# Minibinder design against an NAD(P)H-dependent oxidoreductase

A histidine, able both to pack and to hydrogen-bond, sits where a long loop meets a helix on the target, an NAD(P)H-dependent oxidoreductase. The binder has 93 residues.

Target sequence: MKKTLVIVTHPHIDQSVVNKRWIEELEKHPDQFTIHQIYQAYPDGVIDVAKEQALVEEHENLVFQFPVYWFNCPPLLKQWLDEVLAYGWAYGSEGDKLKNKKFMLALSAGGQEQVYSESGEYQISLEKIFTPFELTALYVGAVYQPLHAFYGLDTNPSEDDVIPTHQDIDNNAIQYVQKLLALSE

Starting binder: SNENFEKMSPEEKLKQMKKILRQIVRVMREARQTGDKEKGIEQLEDLEDEAEEVIDLFRGLKVDDDAQEEFENLEEDLEMWFDWAFVKVRNGQ

The predicted pose of the binder on its target:
Amino acid sequence: MKKTLVIVTHPHIDQSVVNKRWIEELEKHPDQFTIHQIYQAYPDGVIDVAKEQALVEEHENLVFQFPVYWFNCPPLLKQWLDEVLAYGWAYGSEGDKLKNKKFMLALSAGGQEQVYSESGEYQISLEKIFTPFELTALYVGAVYQPLHAFYGLDTNPSEDDVIPTHQDIDNNAIQYVQKLLALSE
Amino acid sequence: SNENFEKMSPEEKLKQMKKILRQIVRVMREARQTGDKEKGIEQLEDLEDEAEEVIDLFRGLKVDDDAQEEFENLEEDLEMWFDWAFVKVRNGQ
């Protein structure tokens, strides 16, 4: 049985290097992962809440995979959270459908990792930026997991930027899937 | 202009491919700084022509396994970076 639901939120997956490669690696384990691309499922932005809730209920682990846009998620994922995590299903006296499910983020960030540090330009880590997701997991009774990330894909005017190679992306994708497989142990 | 590529050793051709990778990043940076998308696209097209030529010449060589592996990695990196760079420059990103 597939244990892990990977909710992929990328509005332009064909133009993605990291998120597309992550999907390709996940597809090597079709007995483990349900890959659900919500921009493809809902091109008009109308989410079938009952269908999404049923899909979540069928899995032990939830992974939200997306590019970091303006220090946050793409808008359809915010809408998914607002609509799918409903009173009486995700929270409230009868709302227990996410309890004890593992909850993990997989983020592709344009900036280099050192930028996301106290001594870096943003002076705040990617983990802290995504505290609202950690709090969401805690509130609904899910078990928040350490996030997975790929940094530094976007170009920067700085001459010191490191250029990612396809090998960097391949190695990261292998590590990503290994982390996700370990969730089911 | 490209007659020099034919005379390059296999190692020099691999070095040229690495140089082209760095030039792609430079074009992206300049296009973002200046906002001149048309110049950026033209420069990327010129670099792509150079890359295709040096790649084609390298494919005609018989080289050891290490050099062949490095070539295949660089070819894949060039393809990835060109695809991404054209999108970013066209979109003003």

Every structure and effect on binding here comes from a predictive model, not from measurement.

## Helix 3 and the target's long loop

Trial 1 puts asparagine in place of Asp77, on binder helix 3. The starting design, the current lead, has no reliable pose from which to read contacts. All told, the variant is predicted to bind more weakly. Its placement is also uncertain, leaving the cause unknown.

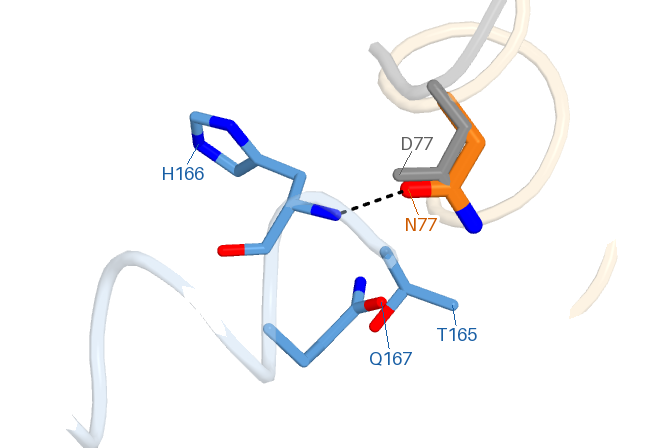
Asparagine (orange) in place of Asp77 (gray), with target Thr165, His166 and Gln167 (blue). These views use one predicted model apiece and draw its polar contacts as dashes; the discussion ignores those that don't recur across predictions.

Trial 2 puts phenylalanine in place of Trp81, one turn along, whose contacts are likewise unknown. The substitution is predicted to be unfavorable for binding. Again, no dependable pose explains why.

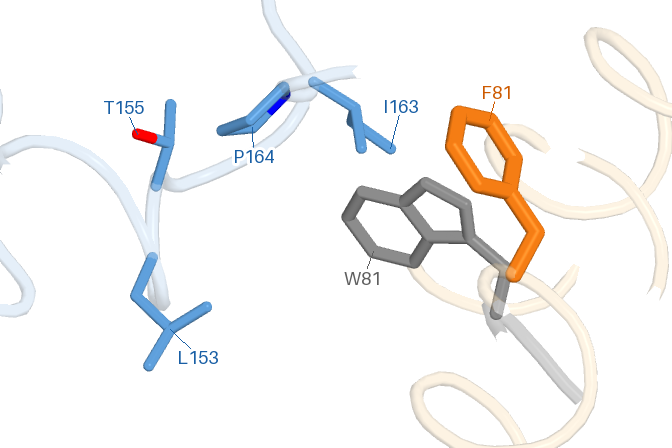
Phenylalanine in place of Trp81, with target Leu153, Ile163 and Pro164.

Trial 3 puts tyrosine in place of Trp84, another turn along. When binding is modelled, the variant binds far more strongly than the current lead, and replaces it. The pose is now well defined: Tyr84 rests against target Val17 and Leu153 and hydrogen-bonds to Asp154. A single ring may fit this hydrophobic patch better than the bulky indole.

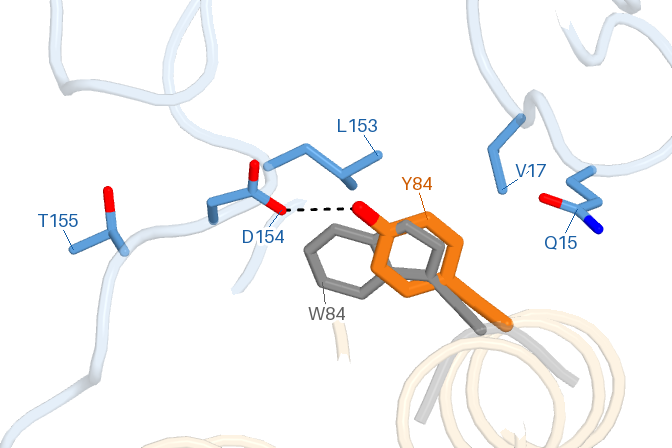
Tyrosine in place of Trp84, with target Val17, Leu153 and Asp154.

Trial 4 revisits asparagine in place of Asp77, which now touches target Thr165 and hydrogen-bonds to the backbone and side chain of His166. The substitution is worth a look, because it impairs predicted binding. Asn77 keeps those contacts and binder Asn73 gains target Gln167, but binder Trp81 stops packing against target Pro164. A negative charge may suit the start of the target's helix better than an amide.

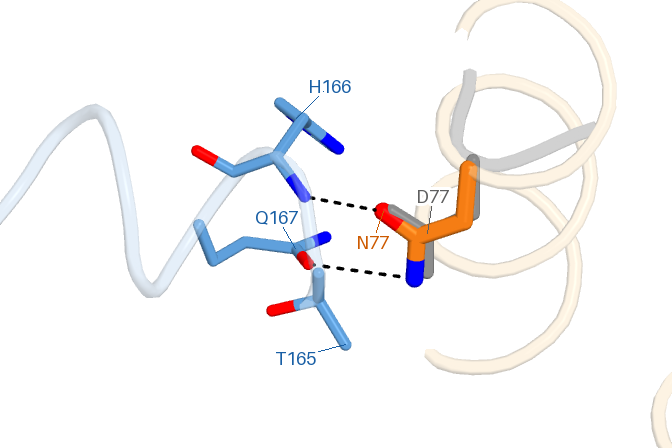
Asparagine in place of Asp77, with target Thr165, His166 and Gln167.

Trial 5 combines valine in place of Met80, asparagine in place of Trp81 and tyrosine in place of Val87. On the target, the methionine contacts Val17, Thr165, His166 and Ile169. The tryptophan covers Leu153, Ile163 and Pro164, hydrogen-bonding to the proline's backbone, while binder Val87 meets target Gln15. Under these substitutions, predicted binding is far worse. The pose becomes uncertain, plausibly through lost hydrophobic packing, though no single change can be blamed.

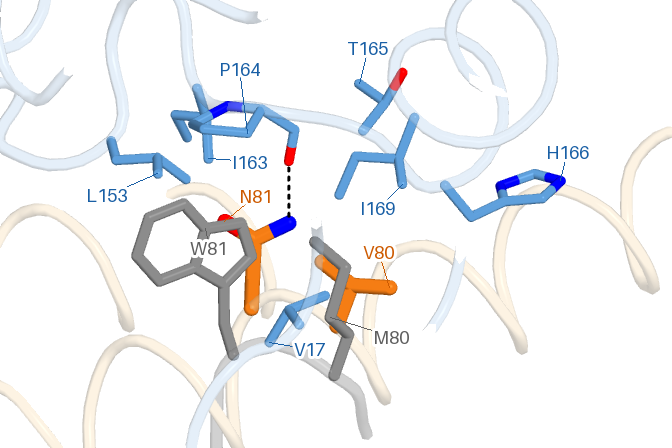
Valine and asparagine in place of Met80 and Trp81, with target Val17, Leu153, Pro164 and Ile169.

## Helices 1 and 3 along the loop

Trial 6 puts glutamate in place of Leu21, which grazes target Ile163 from helix 1, and tyrosine in place of Asn73, which leans on target His166 from helix 3. All told, the variant is expected to bind more weakly. Glu21 brushes target Ile163 and Pro164, Tyr73 keeps the histidine contact, and binder Trp81 loses its packing on target Pro164. Either the charge or the larger ring may disturb the fit.

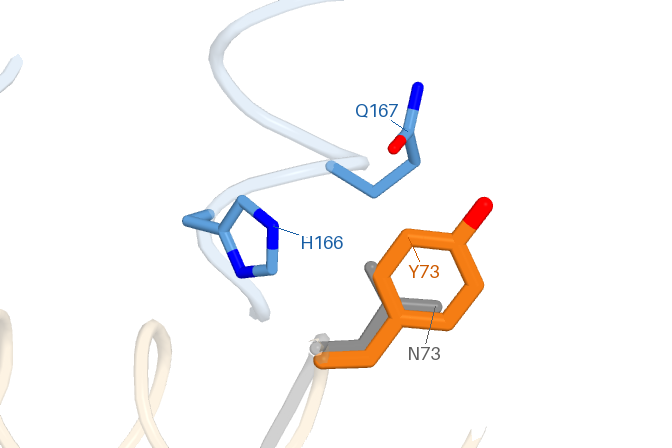
Tyrosine in place of Asn73, with target His166 and Gln167.

Trial 7 puts lysine in place of Asp77, the hydrogen-bond partner of target His166. This is predicted to be strongly unfavorable for binding. No reliable pose remains. Lysine's long, positive side chain cannot accept hydrogen bonds, and together with the asparagine result this suggests a preference for a carboxylate.

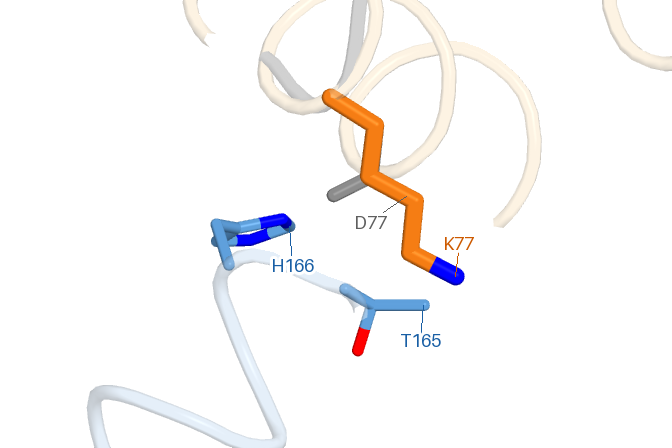
Lysine in place of Asp77, laid onto the current lead's pose, with target Thr165 and His166.

Trial 8 puts tryptophan in place of Leu21, near target Ile163, and alanine in place of Arg29, which lies against target Asn156 from helix 1. In the model, the variant binds about as strongly as the current lead and is not kept. Trp21 contacts target Ile163 and Thr165, Ala29 still reaches target Asn156, and binder Met80 loses target Thr165. Gains and losses may cancel.

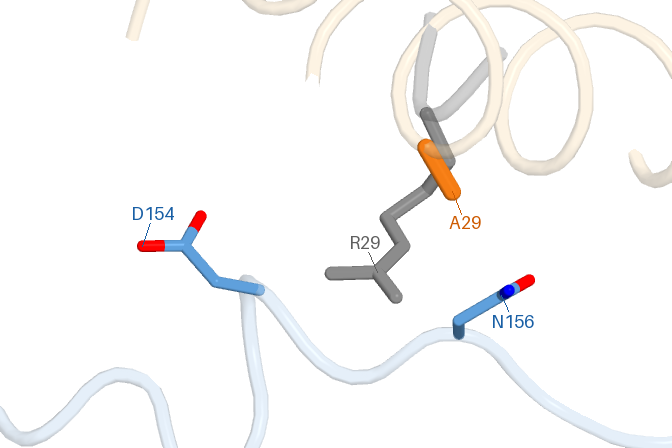
Alanine in place of Arg29, with target Asp154 and Asn156.

Trial 9 puts asparagine in place of Arg29, beside target Asn156, and phenylalanine in place of Trp81, over target Leu153, Ile163 and Pro164. The pair merits attention, because it impairs computed binding. Asn29 adds a hydrogen bond to target Asn156 and binder Arg22 gains target Pro157, but binder Val25 loses target Ile163. Phe81 keeps the leucine and isoleucine contacts but neither packs against nor bonds to the proline. The missing indole NH is a likely contributor, though not isolated.

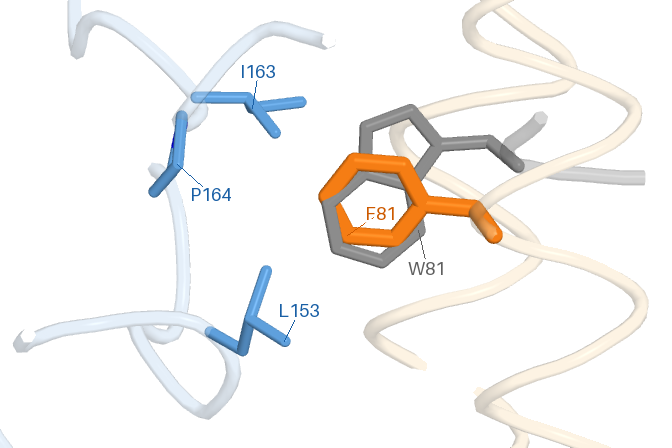
Phenylalanine in place of Trp81, with target Leu153, Ile163 and Pro164.

Trial 10 puts threonine in place of both Arg29, next to target Asn156, and Met80, which reaches target Val17 and Ile169. Under this pair, modelled binding is far worse. The binder has no settled placement. A short, polar side chain at 80 may leave the hydrophobic patch unfilled, although position 29 could contribute.

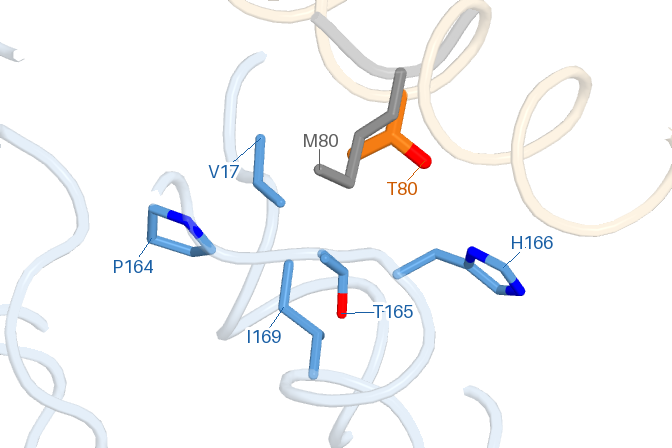
Threonine in place of Met80, with target Val17, His166 and Ile169.

Trial 11 has histidine in place of Arg22, alanine in place of Met80 and phenylalanine in place of Gln93. From helix 1, Arg22 hydrogen-bonds to the target backbone at Ser158, Glu159 and Asp161 and lies along Glu159 and Ile163. Met80 occupies its hydrophobic patch, and the terminal Gln93 skims target Gln15. All told, the variant is predicted to bind far more weakly. Its pose is unreliable, perhaps because hydrogen bonds and packing go together.

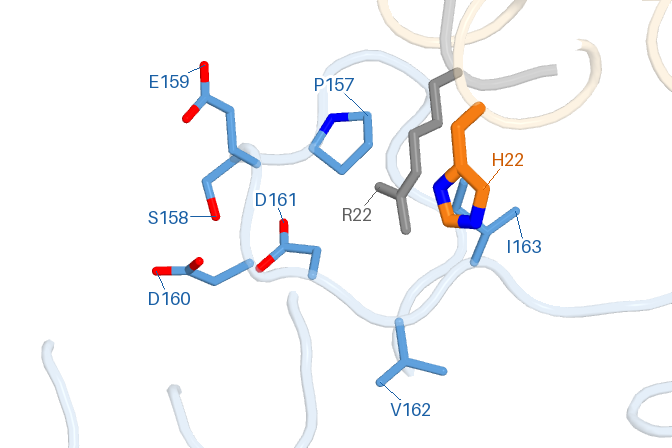
Histidine in place of Arg22, with the target loop from Pro157 to Ile163.

## Around target Gln15 and Val17

Trial 12 puts phenylalanine in place of Tyr84, which bonds to target Asp154, and asparagine in place of both Val87 and Gln93, neighbors of target Gln15. When binding is computed, the variant roughly matches the current lead, which stays. Phe84 retains target Val17 and Leu153, Asn87 retains target Gln15, and Asn93 makes no lasting contact. The ring may matter more than the hydroxyl, though a new salt bridge from binder Arg32 to target Asp154 could be compensating.

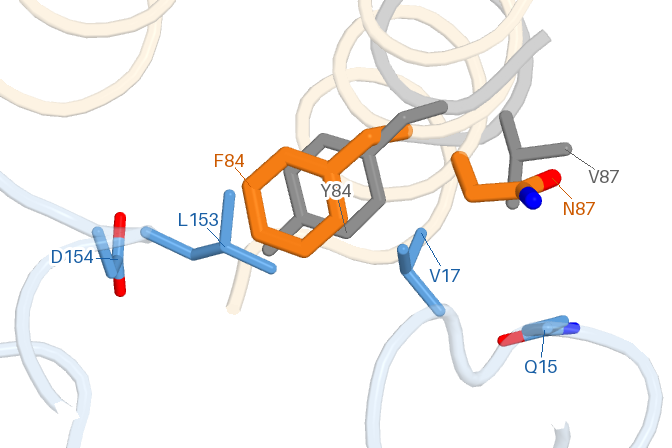
Phenylalanine and asparagine in place of Tyr84 and Val87, with target Gln15, Val17, Leu153 and Asp154.

Trial 13 puts leucine in place of Arg29, by target Asn156, and tryptophan in place of Met80, among target Val17, His166 and Ile169. The combination is worth noting, because it greatly impairs predicted binding. No trustworthy pose emerges. A rigid indole may crowd a space that suits flexible methionine, though the leucine's share is unknown.

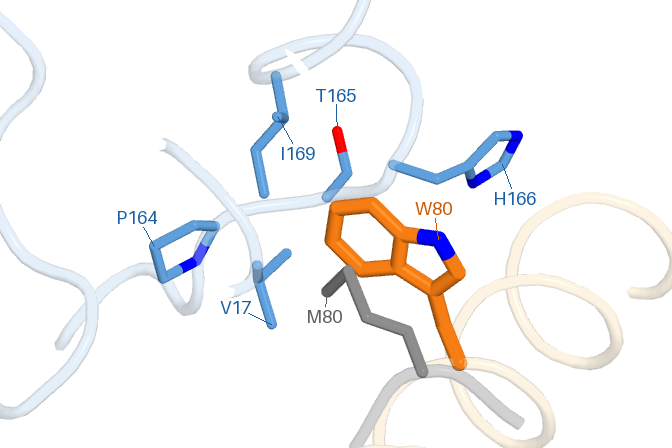
Tryptophan in place of Met80, with target Val17, His166 and Ile169.

Trial 14 puts serine in place of Asp77 and valine in place of Trp81. The original residues hydrogen-bond to the target backbone at His166 and Pro164, respectively. Under these substitutions, expected binding is far worse. The pose is unresolved, and the shorter side chains probably cannot preserve those bonds or the surrounding packing.

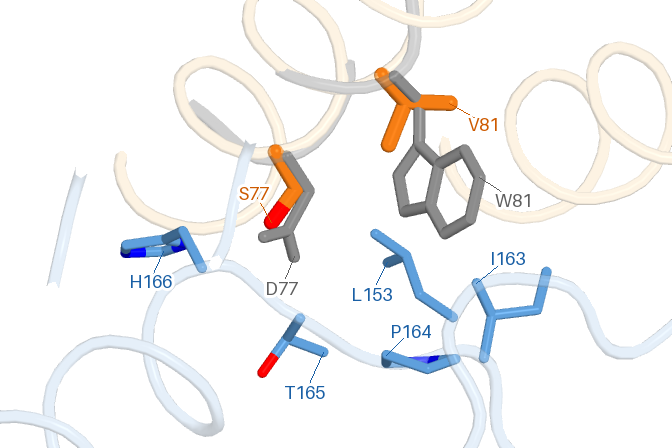
Serine and valine in place of Asp77 and Trp81, laid onto the current lead's pose, with target Leu153, Pro164 and His166.

## The rim and beyond

Trial 15 puts glycine in place of Lys62, a loop residue without steady target contact, and isoleucine in place of Val87, against target Gln15. Under this pair, predicted binding is better, and the variant becomes the current lead. Ile87 still meets that glutamine, and Gly62 stays off the target. Fuller packing or a more relaxed loop could be responsible.

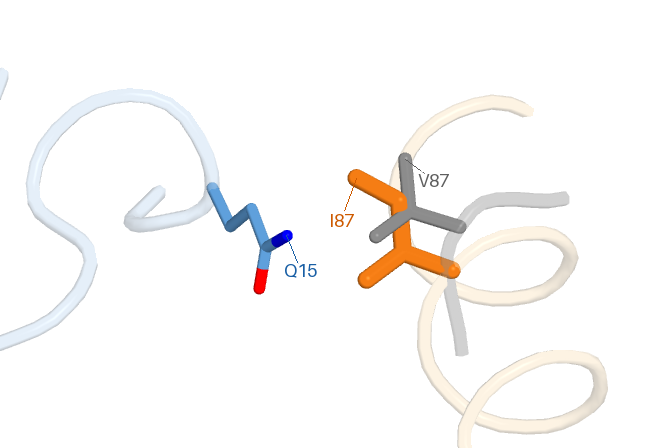
Isoleucine in place of Val87, with target Gln15.

Trial 16 puts phenylalanine in place of Gln33 on helix 1 and lysine in place of Arg59 on helix 2. Neither original residue consistently touches the target. All told, the variant is predicted to bind about the same and is set aside. The replacements also make no stable contact, and binder Arg22 loses its backbone bond to target Asp161 at little apparent cost.

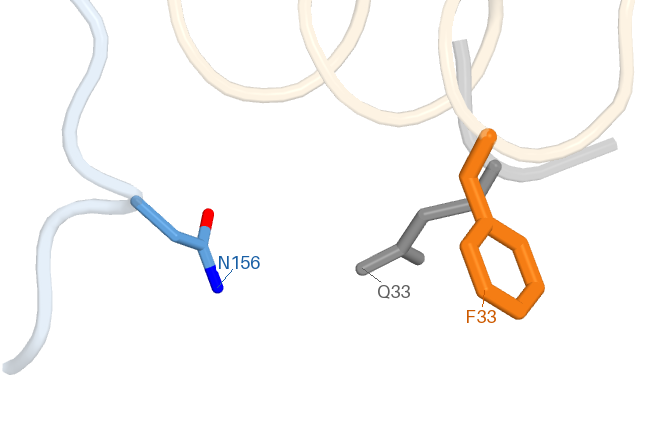
Phenylalanine in place of Gln33, with target Asn156.

Trial 17 puts serine in place of Ala31, on helix 1 away from the target. The substitution is predicted to be neutral for binding and is not kept. The added hydroxyl finds no target partner, which probably explains the result.

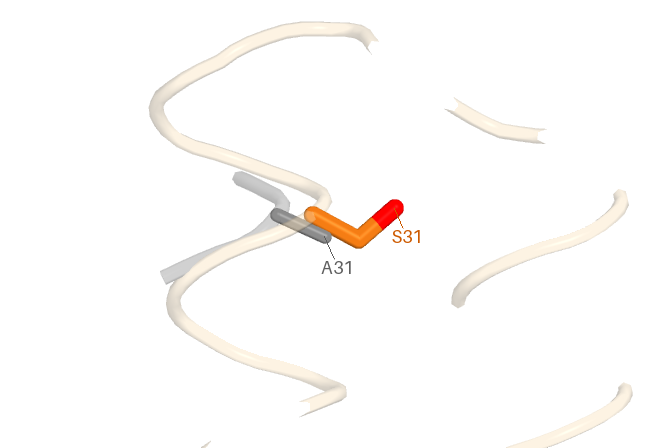
Serine in place of Ala31, with no target residue close enough to draw.

Trial 18 combines leucine in place of Lys13 and phenylalanine in place of Gln33, on helix 1, with leucine in place of Phe82, on helix 3. None of the original residues holds a target contact. In the model, the variant binds more strongly than the current lead and succeeds it. The new side chains also stay off the target, but binder Arg29 gains a hydrogen bond and packing with target Thr155, and binder Tyr84 settles against target Asp154. Binder Arg22 loses its packing on target Glu159 and its bond to Asp161, and binder Val25 loses target Pro157. An indirect shift of the helices is plausible, with no one substitution shown to cause it.

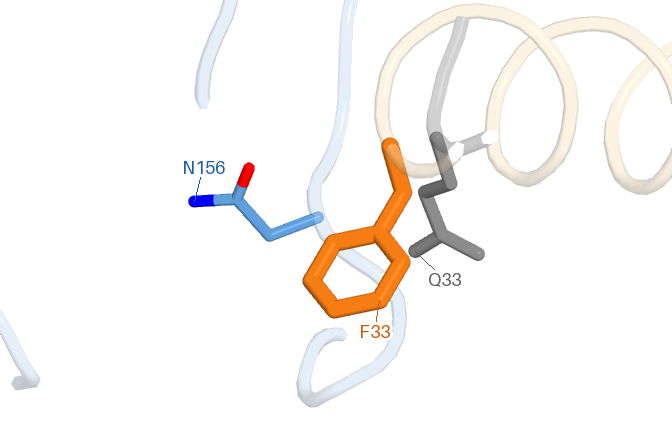
Phenylalanine in place of Gln33, with target Asn156.

## The whole interface

The best design comes from trial 18 and is predicted to bind far more strongly than the start. It carries Leu13, Phe33, Gly62, Leu82, Tyr84 and Ile87.

Final binder: SNENFEKMSPEELLKQMKKILRQIVRVMREARFTGDKEKGIEQLEDLEDEAEEVIDLFRGLGVDDDAQEEFENLEEDLEMWLDYAFIKVRNGQ

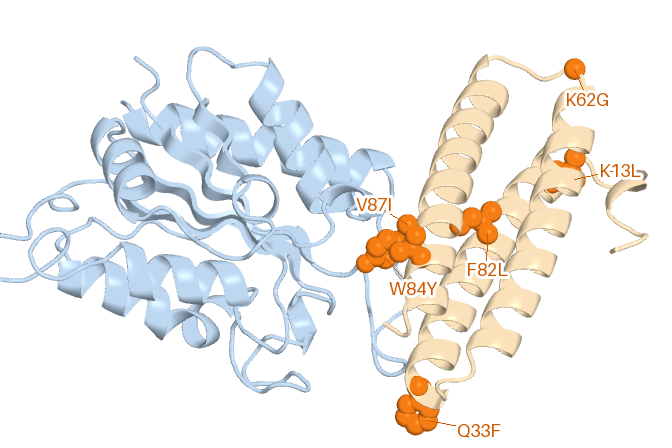
The final complex, with the target pale blue, the binder pale orange and substituted side chains as orange spheres.

The predictions favor an interface built on one face of binder helix 3. Position 77 wants aspartate to hydrogen-bond with target His166, and position 84 a single aromatic ring against target Val17 and Leu153. Flexible, hydrophobic methionine is favored at 80, against target Val17 and Ile169, and tryptophan at 81, covering target Leu153 and Ile163 while bonding to the Pro164 backbone. The evidence for these last two comes mostly from combined substitutions.

Around this core, binder Arg22, Val25, Arg29 and Arg32 line the target loop, and binder Asn73 and Glu76 meet target His166. Binder Lys88 forms a salt bridge with target Asp154, while binder Ile87 and Asn91 reach target Gln15. The predictions disfavor removing or reversing the charge at 77, short or very bulky side chains at 80, smaller residues at 81 and tryptophan at 84.